Side-chain requirements of a nanobody against MLP-like protein 329

The target is MLP-like protein 329, from the plant order Brassicales. Its binding site lies mainly on β-strands, bordered by helical and loop residues. The binder is a 126-residue nanobody, numbered sequentially rather than by an antibody scheme. Nothing here is measured: all structures and effects on binding are computed.

Target sequence: MATSGTYVTEVPLKGSADKHYKRWRDENHLFPDAIGHHIQGVTVHDGEWDSHEAIKIWNYTCDGKPEVFKERKEIDDENMVITFRGLEGHVMEQLKVYDLIYQFSQKSPDDIVCKITMIWEKRTDDSPEPSNYMKFLKSVVADMDEHVLKA

Starting nanobody: QVQLVESGGGLVQAGGSLRLSCAASGNSSRIVYGGWYRQTPGSQRELVATIFPPEYSPAGNTNYVDSVKGRFTISGDNAKNTVYLQMSSLKPEDTAVYYCNLYLSPSGSDRFYNYWGQGTQVTVSS

A model of the two together, with the target as the first chain:
């Protein structure tokens, strides 16, 4: 039974990698209106919406369970990568490491891929593996697709 | 030091009502998340109801497990740092220890903290 690991998955999306990247980099305030059944709220706790190392609080519903999550954002514009470093929240009661890495790549003029990488480590041996959270993240990325303007 | 004070549990006949309260004592704080959970012996703790303050959750602020929808109501009072669970039309199946879970953001702090109450027994007789 693994006590730490890395999940990686790819979600095919449409349109422009730049526009998807901007949504995840700067525009998380649009998430509740766009995908309110997944994300009920996002609040900037420290910094600004577009700041490297901004701290944000997410109110979301995963598997029918409403939860709160606090993260610190890291921006890598060169590689089109946004990282949310887990700080506090329900998921952090089970995991001492929970980092979410989103990378957007243009594959053709109208097709992109978002690669989701989750780095995780359990707090205790009896904590469940976070596969339900990866499934949730895939749904969030996929459902946001239709709300991002195409180039 | 914040402490959660739960109250309002007890014995009630089926069809009756109880109101649970969960108050945060100590320094001035804001509720970021409030939840009520319940547990019977030998089972995992089950979510019952949650509340996000409206300023944190414009797309929706309360949620309920299906078995209590229409019978239980969660609400909050930020002035008193208190979350309530109004329970109506109680059934024997609602018998459990009820636990409050709050995440609080203290004034002057850039962190928030998770707190659990001690639990209060609710017993519904048939």
């Amino acid at each position: 039974m693994a006590t730490s690991g890395t999940y990686v998955t790819e979600v095919p999306l449409k349109g422009s990698a730049d526009k998807h990247y901007k949504r995840w980099r700067d525009e998380n305030h649009l998430f509740p209106d766009a995908i309110g059944h997944h994300i009920q709220g996002v609040t900037v706790h420290d910094g600004e919406w577009d700041s490297h190392e901004a701290i944000k609080i997410w109110n979301y519903t995963c598997d029918g369970k409403p939860e709160v999550f606090k993260e610190r954002k890291e921006i890598d514009d060169e590689n089109m990568v946004i990282t949310f470093r887990g700080l506090e929240g329900h998921v952090m009661e089970q995991l001492k490491v929970y980092d979410l890495i989103y990378q957007f790549s243009q594959k053709s003029p109208d097709d992109i891929v978002c690669k989701i990488t989750m780095i995780w480590e359990k707090r205790t041996d009896d904590s469940p593996e976070p596969s339900n959270y990866m499934k949730f993240l895939k749904s969030v990325v996929a459902d946001m697709d239709e709300h991002v303007l195409k180039a | 030091q914040v402490q959660l004070v739960e109250s309002g549990g007890g014995l009630v006949q089926a069809g009756g009502s109880l109101r649970l309260s969960c108050a945060a004592s100590g320094n001035s704080s804001r509720i970021v998340y409030g939840g009520w959970y319940r547990q019977t012996p030998g089972s995992q703790r089950e979510l019952v109801a949650t509340i996000f303050p409206p300023e944190y959750s414009p797309a929706g602020n309360t949620n309920y497990v299906d078995s209590v929808k229409g019978r239980f109501t969660i609400s909050g009072d930020n002035a008193k740092n208190t979350v309530y669970l109004q329970m109506s039309s109680l059934k024997p199946e609602d018998t459990a220890v009820y636990y409050c879970n709050l995440y609080l953001s203290p004034s002057g702090s850039d962190r928030f903290y998770n707190y659990w109450g001690q639990g209060t027994q609710v017993t519904v007789s048939s």

Each variant is made from, and compared with, the best design so far, called the parent sequence. Mutations always refer to the nanobody.

1. Against the target, Y103F in CDR3 makes for a worse predicted binder. The tyrosine rests on target V68, G89 and H90 and hydrogen-bonds to the H90 backbone. Phenylalanine keeps the ring but yields no reliable pose, suggesting that the hydroxyl helps to anchor the loop.

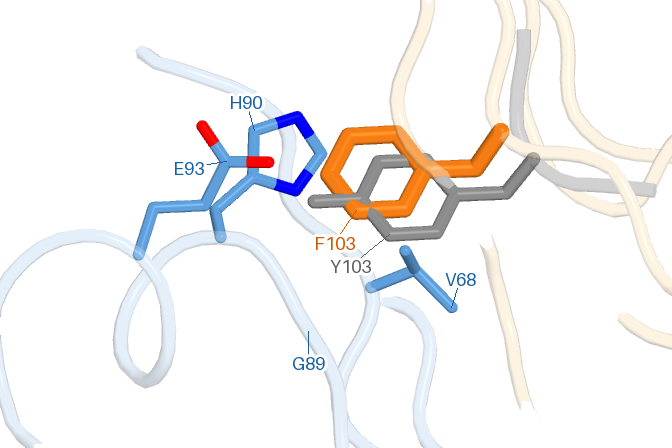
Y103F beside target V68, G89, H90 and E93, with the old side chain in gray, the new in orange and target residues in blue. These views use one predicted model apiece and draw its polar contacts as dashes; the text counts only contacts that most of the models share.

2. The Y56F variant, in CDR2, is predicted to bind worse. Y56 lies against target T43, whereas the mutant cannot be placed with confidence. The lost hydroxyl has no evident bonding partner, so the contacts leave this unexplained.

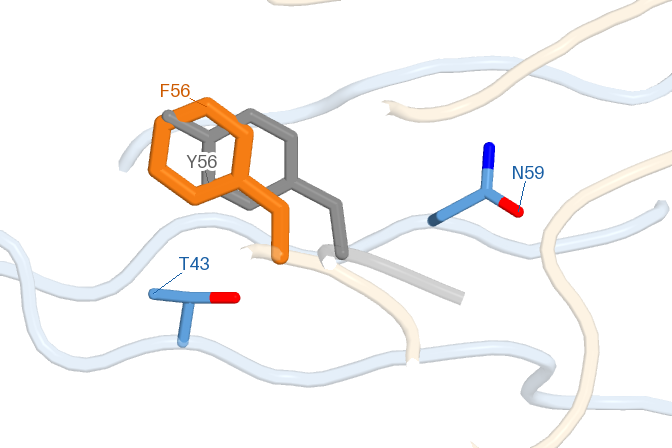
Y56F with target T43 and N59.

3. With Y33R in CDR1 and F52L in CDR2, the binder is expected to bind less readily. Y33 touches target V68 and H90, while F52 covers target Q40, N59, P66 and E67. Removing both rings leaves the pose uncertain, and neither mutation can be blamed alone.

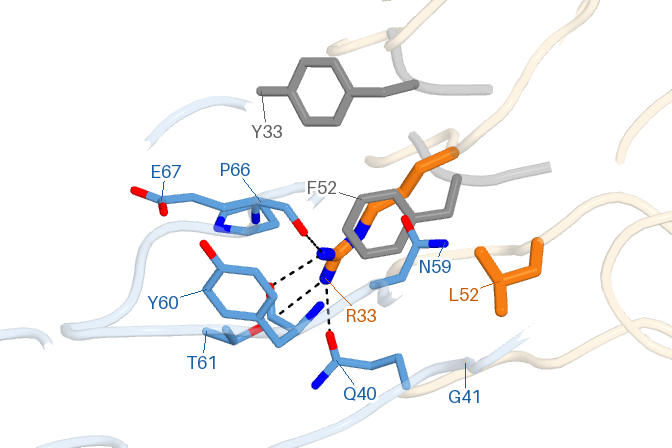
Y33R and F52L near target Q40, N59, P66 and E67.

4. Y33E on its own makes for a worse binder in the model. The ring against target V68 and H90 gives way to a carboxylate, and no convincing complex forms. A charge is probably ill suited to this partly nonpolar patch, which also adjoins the target's acidic E67.

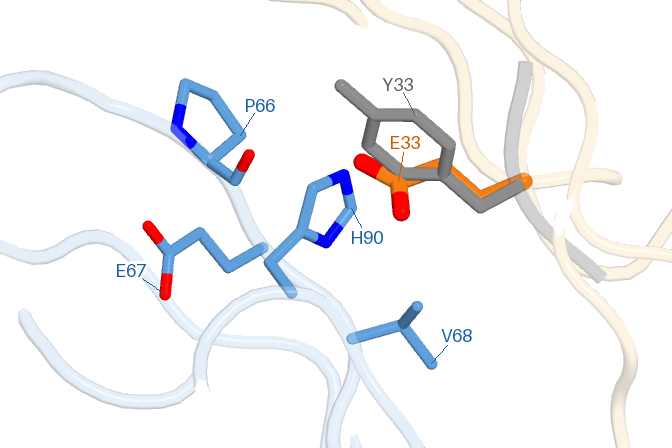
Y33E laid onto the earlier design's pose, with target P66, E67, V68 and H90.

5. The variant combining F52L and Y103H is predicted to bind worse. Leucine lacks the flat face that F52 presents around target P66, and histidine lacks the reach of Y103 toward the target H90 backbone. Either could account for the unsettled pose.

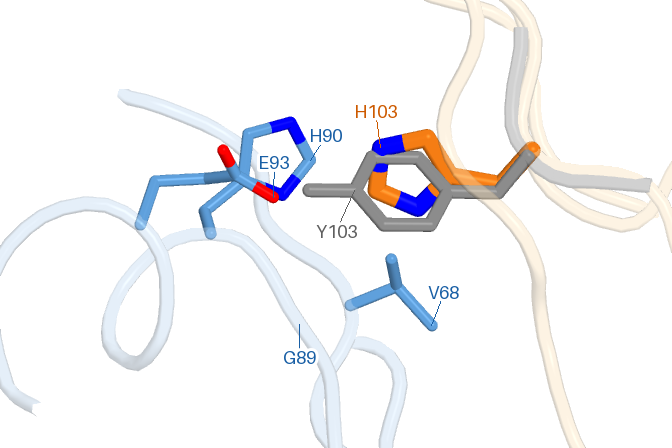
Y103H laid onto the earlier design's pose, with target V68, G89, H90 and E93.

6. Carrying R111N in CDR3, the binder is modelled as binding less readily. R111 forms a salt bridge with target E88, which the shorter, neutral asparagine cannot replace. That loss may be why the variant finds no dependable placement.

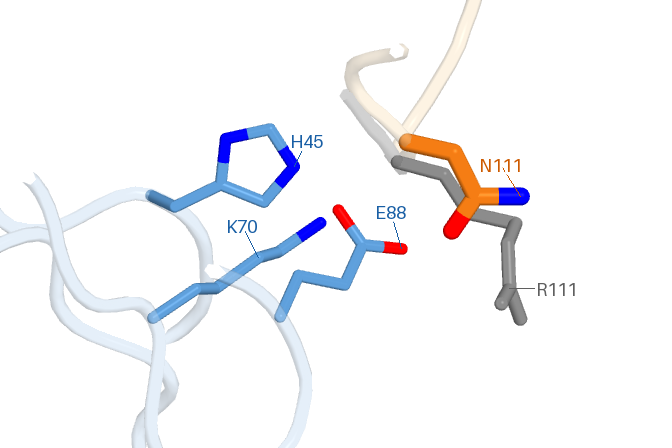
R111N with target H45, K70 and E88.

7. S57D in CDR2 makes for a worse predicted binder. The serine sits against target Q40 and hydrogen-bonds to its backbone; with aspartate, the pose becomes doubtful. A larger, charged side chain that cannot donate a hydrogen bond seems a poor fit here.

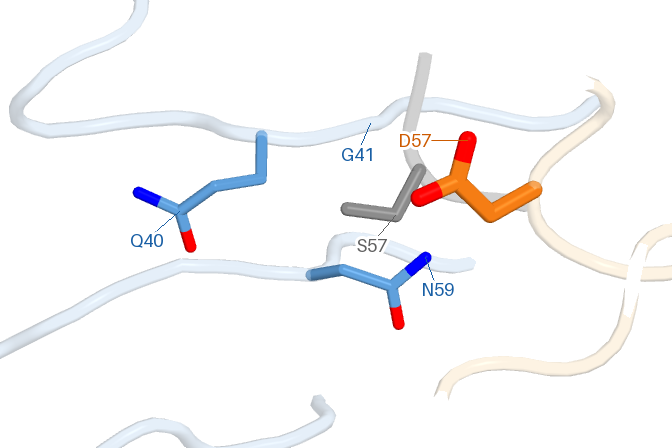
S57D with target Q40, G41 and N59.

8. The Y33F variant is predicted to bind far better, and becomes the parent sequence. The ring keeps its contact with target H90 and trades target V68 for P66. In CDR2, the Y56 backbone gains a hydrogen bond to target N59, and A59 reaches target G36. Given the result with glutamate, position 33 appears to prefer a nonpolar ring, perhaps because no hydroxyl has to be buried.

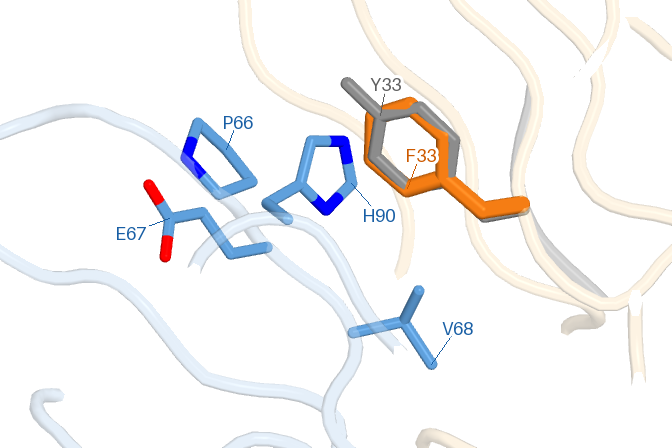
Y33F with target P66, E67, V68 and H90.

9. With Y56D, the binder is expected to bind far less readily. Y56 contacts target T43 and bonds through its backbone to target N59, but the aspartate variant has no trustworthy pose. Since phenylalanine also falls short, both the bulk and the hydroxyl of tyrosine may matter.

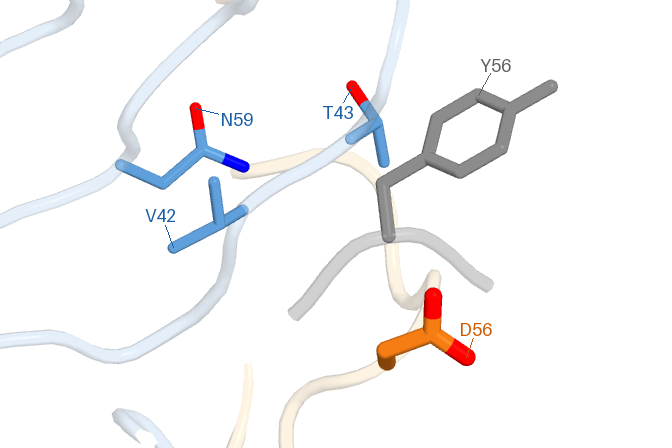
Y56D laid onto the earlier design's pose, with target V42, T43 and N59.

10. S57A makes for a worse binder by prediction. In this parent, the serine touches target Q40 and hydrogen-bonds to target N59; alanine keeps only the Q40 contact. Y56 shifts to target I57, giving up T43 and its backbone bond to N59, while A59 leaves target G36. As with aspartate, the inference is that a small hydrogen-bond donor holds CDR2 in place.

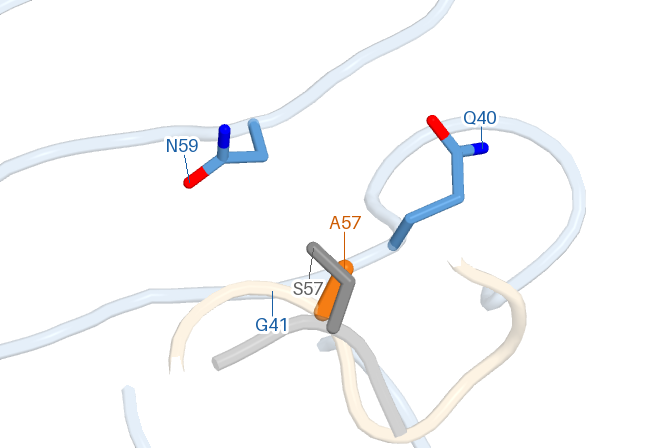
S57A with target Q40, G41 and N59.

11. The variant pairing R30F in CDR1 with S105L in CDR3 is predicted to bind better, and is carried forward. Position 30 has no persistent target contact before or after. At 105, leucine reaches target H45, which serine does not steadily touch. This added packing is a plausible cause, although neither mutation is tested alone.

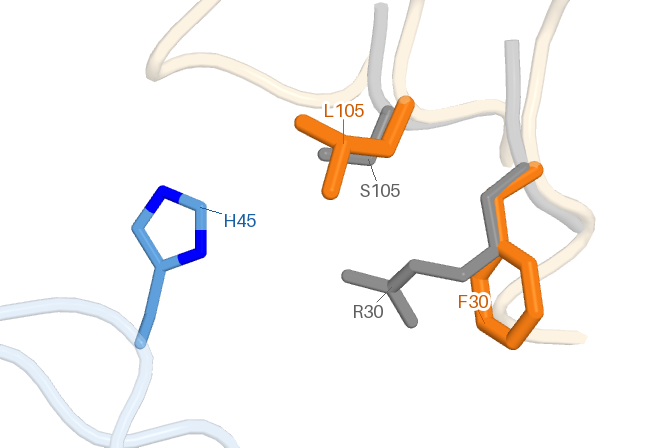
S105L and R30F, with target H45.

12. When Y103F is made in this parent, the binder is modelled as binding far less readily. The tyrosine still lies on target V68, G89 and H90, and now hydrogen-bonds to target E93. Phenylalanine again leaves the pose unresolved, strengthening the case for the hydroxyl.

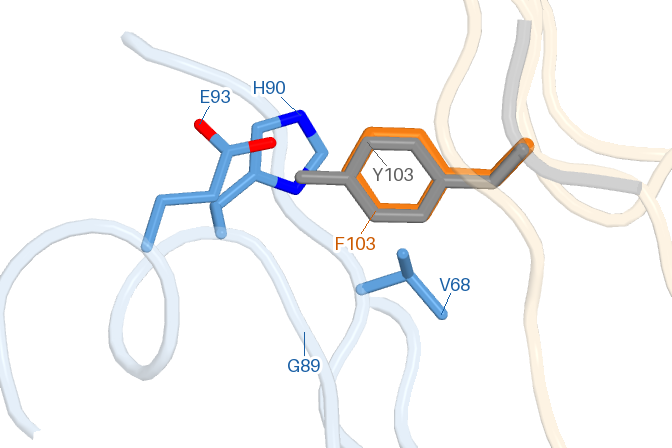
Y103F with target V68, G89, H90 and E93.

13. Against the target, F112L in CDR3 makes for a better predicted binder, and the new parent sequence. Leucine gives up target I57 and G89 but retains V68, K70 and E88, including the backbone hydrogen bond to E88. Elsewhere, F33 gains target E67, framework L47 meets target P66, and N101 hydrogen-bonds to target H90, while R111 and N114 lose their packing on target E88 and E93, respectively. The smaller side chain may let the rest of the nanobody settle more closely.

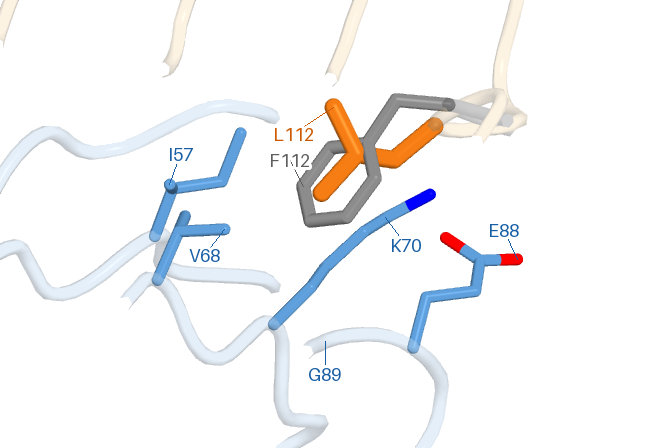
F112L with target I57, V68, K70, E88 and G89.

14. The Y56D variant of this parent is predicted to bind worse. Tyrosine's contact with target T43 disappears, and aspartate makes no lasting contact in its place. A59 also loses target P32 and its backbone pairing with target Q40, suggesting that Y56 supports the surrounding loop.

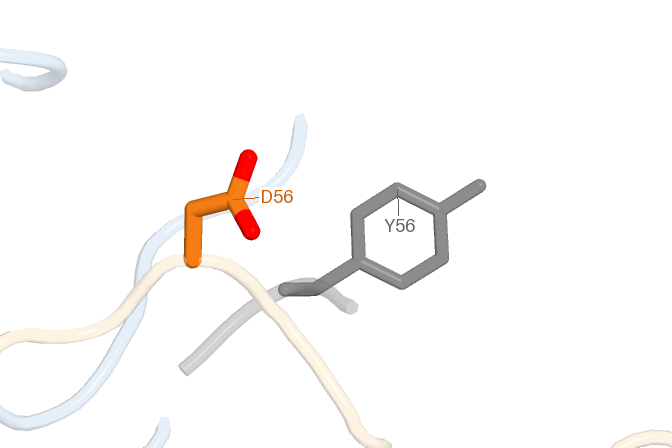
Y56D, with the old binder laid onto the new pose and no target residue near enough to be drawn.

15. With L105I and R111S together in CDR3, the binder is expected to bind less readily. Isoleucine still meets target H45, and serine, like the arginine in this parent, only grazes target K70 and E88. F33 loses target E67, however, and L47 loses target P66. The local contacts do not explain these distant changes or single out either mutation.

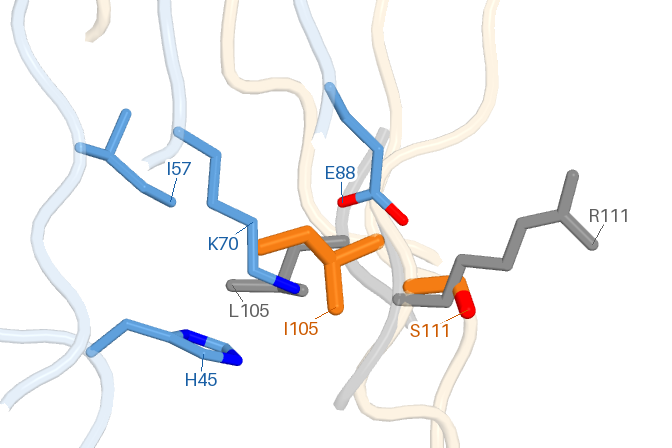
L105I and R111S with target H45, I57, K70 and E88.

The best design overall is variant 13, which carries R30F, Y33F, S105L and F112L. It is predicted to bind far better than the starting nanobody, with a confidently modelled interface.

Final sequence: QVQLVESGGGLVQAGGSLRLSCAASGNSSFIVFGGWYRQTPGSQRELVATIFPPEYSPAGNTNYVDSVKGRFTISGDNAKNTVYLQMSSLKPEDTAVYYCNLYLLPSGSDRLYNYWGQGTQVTVSS

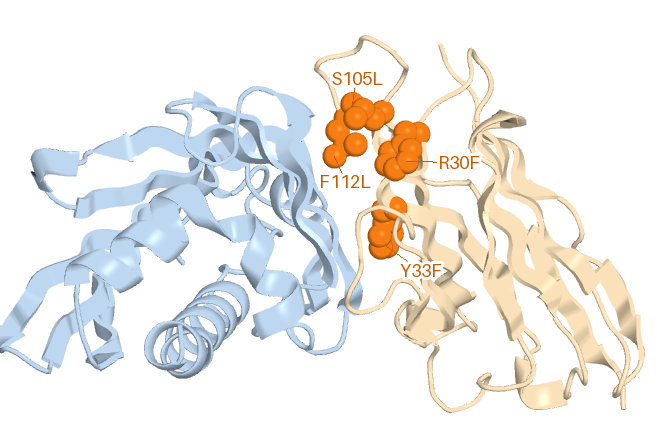
The final complex, with the target in pale blue, the binder in pale orange and side chains that differ from the start as orange spheres.

The predictions favor a binder that covers the target's P66, V68 and H90 with largely nonpolar side chains and secures the edges with hydrogen bonds. Position 33 does best as phenylalanine, next to F52, which is replaced only in unfavorable pairs of mutations. CDR3 benefits from tyrosine at 103, bonding to the target's G89–H90 backbone and E93, and from leucine rather than phenylalanine at 112, against target V68, K70 and E88. Leucine at 105, on target H45, is favored more tentatively. In CDR2, the preferred residues are tyrosine at 56, on target T43, and serine at 57, bonding to target N59. The predictions argue against acidic residues at 33, 56 and 57, against removing the hydroxyl at 56, 57 or 103, and, less firmly, against exchanging R111 for a short neutral residue.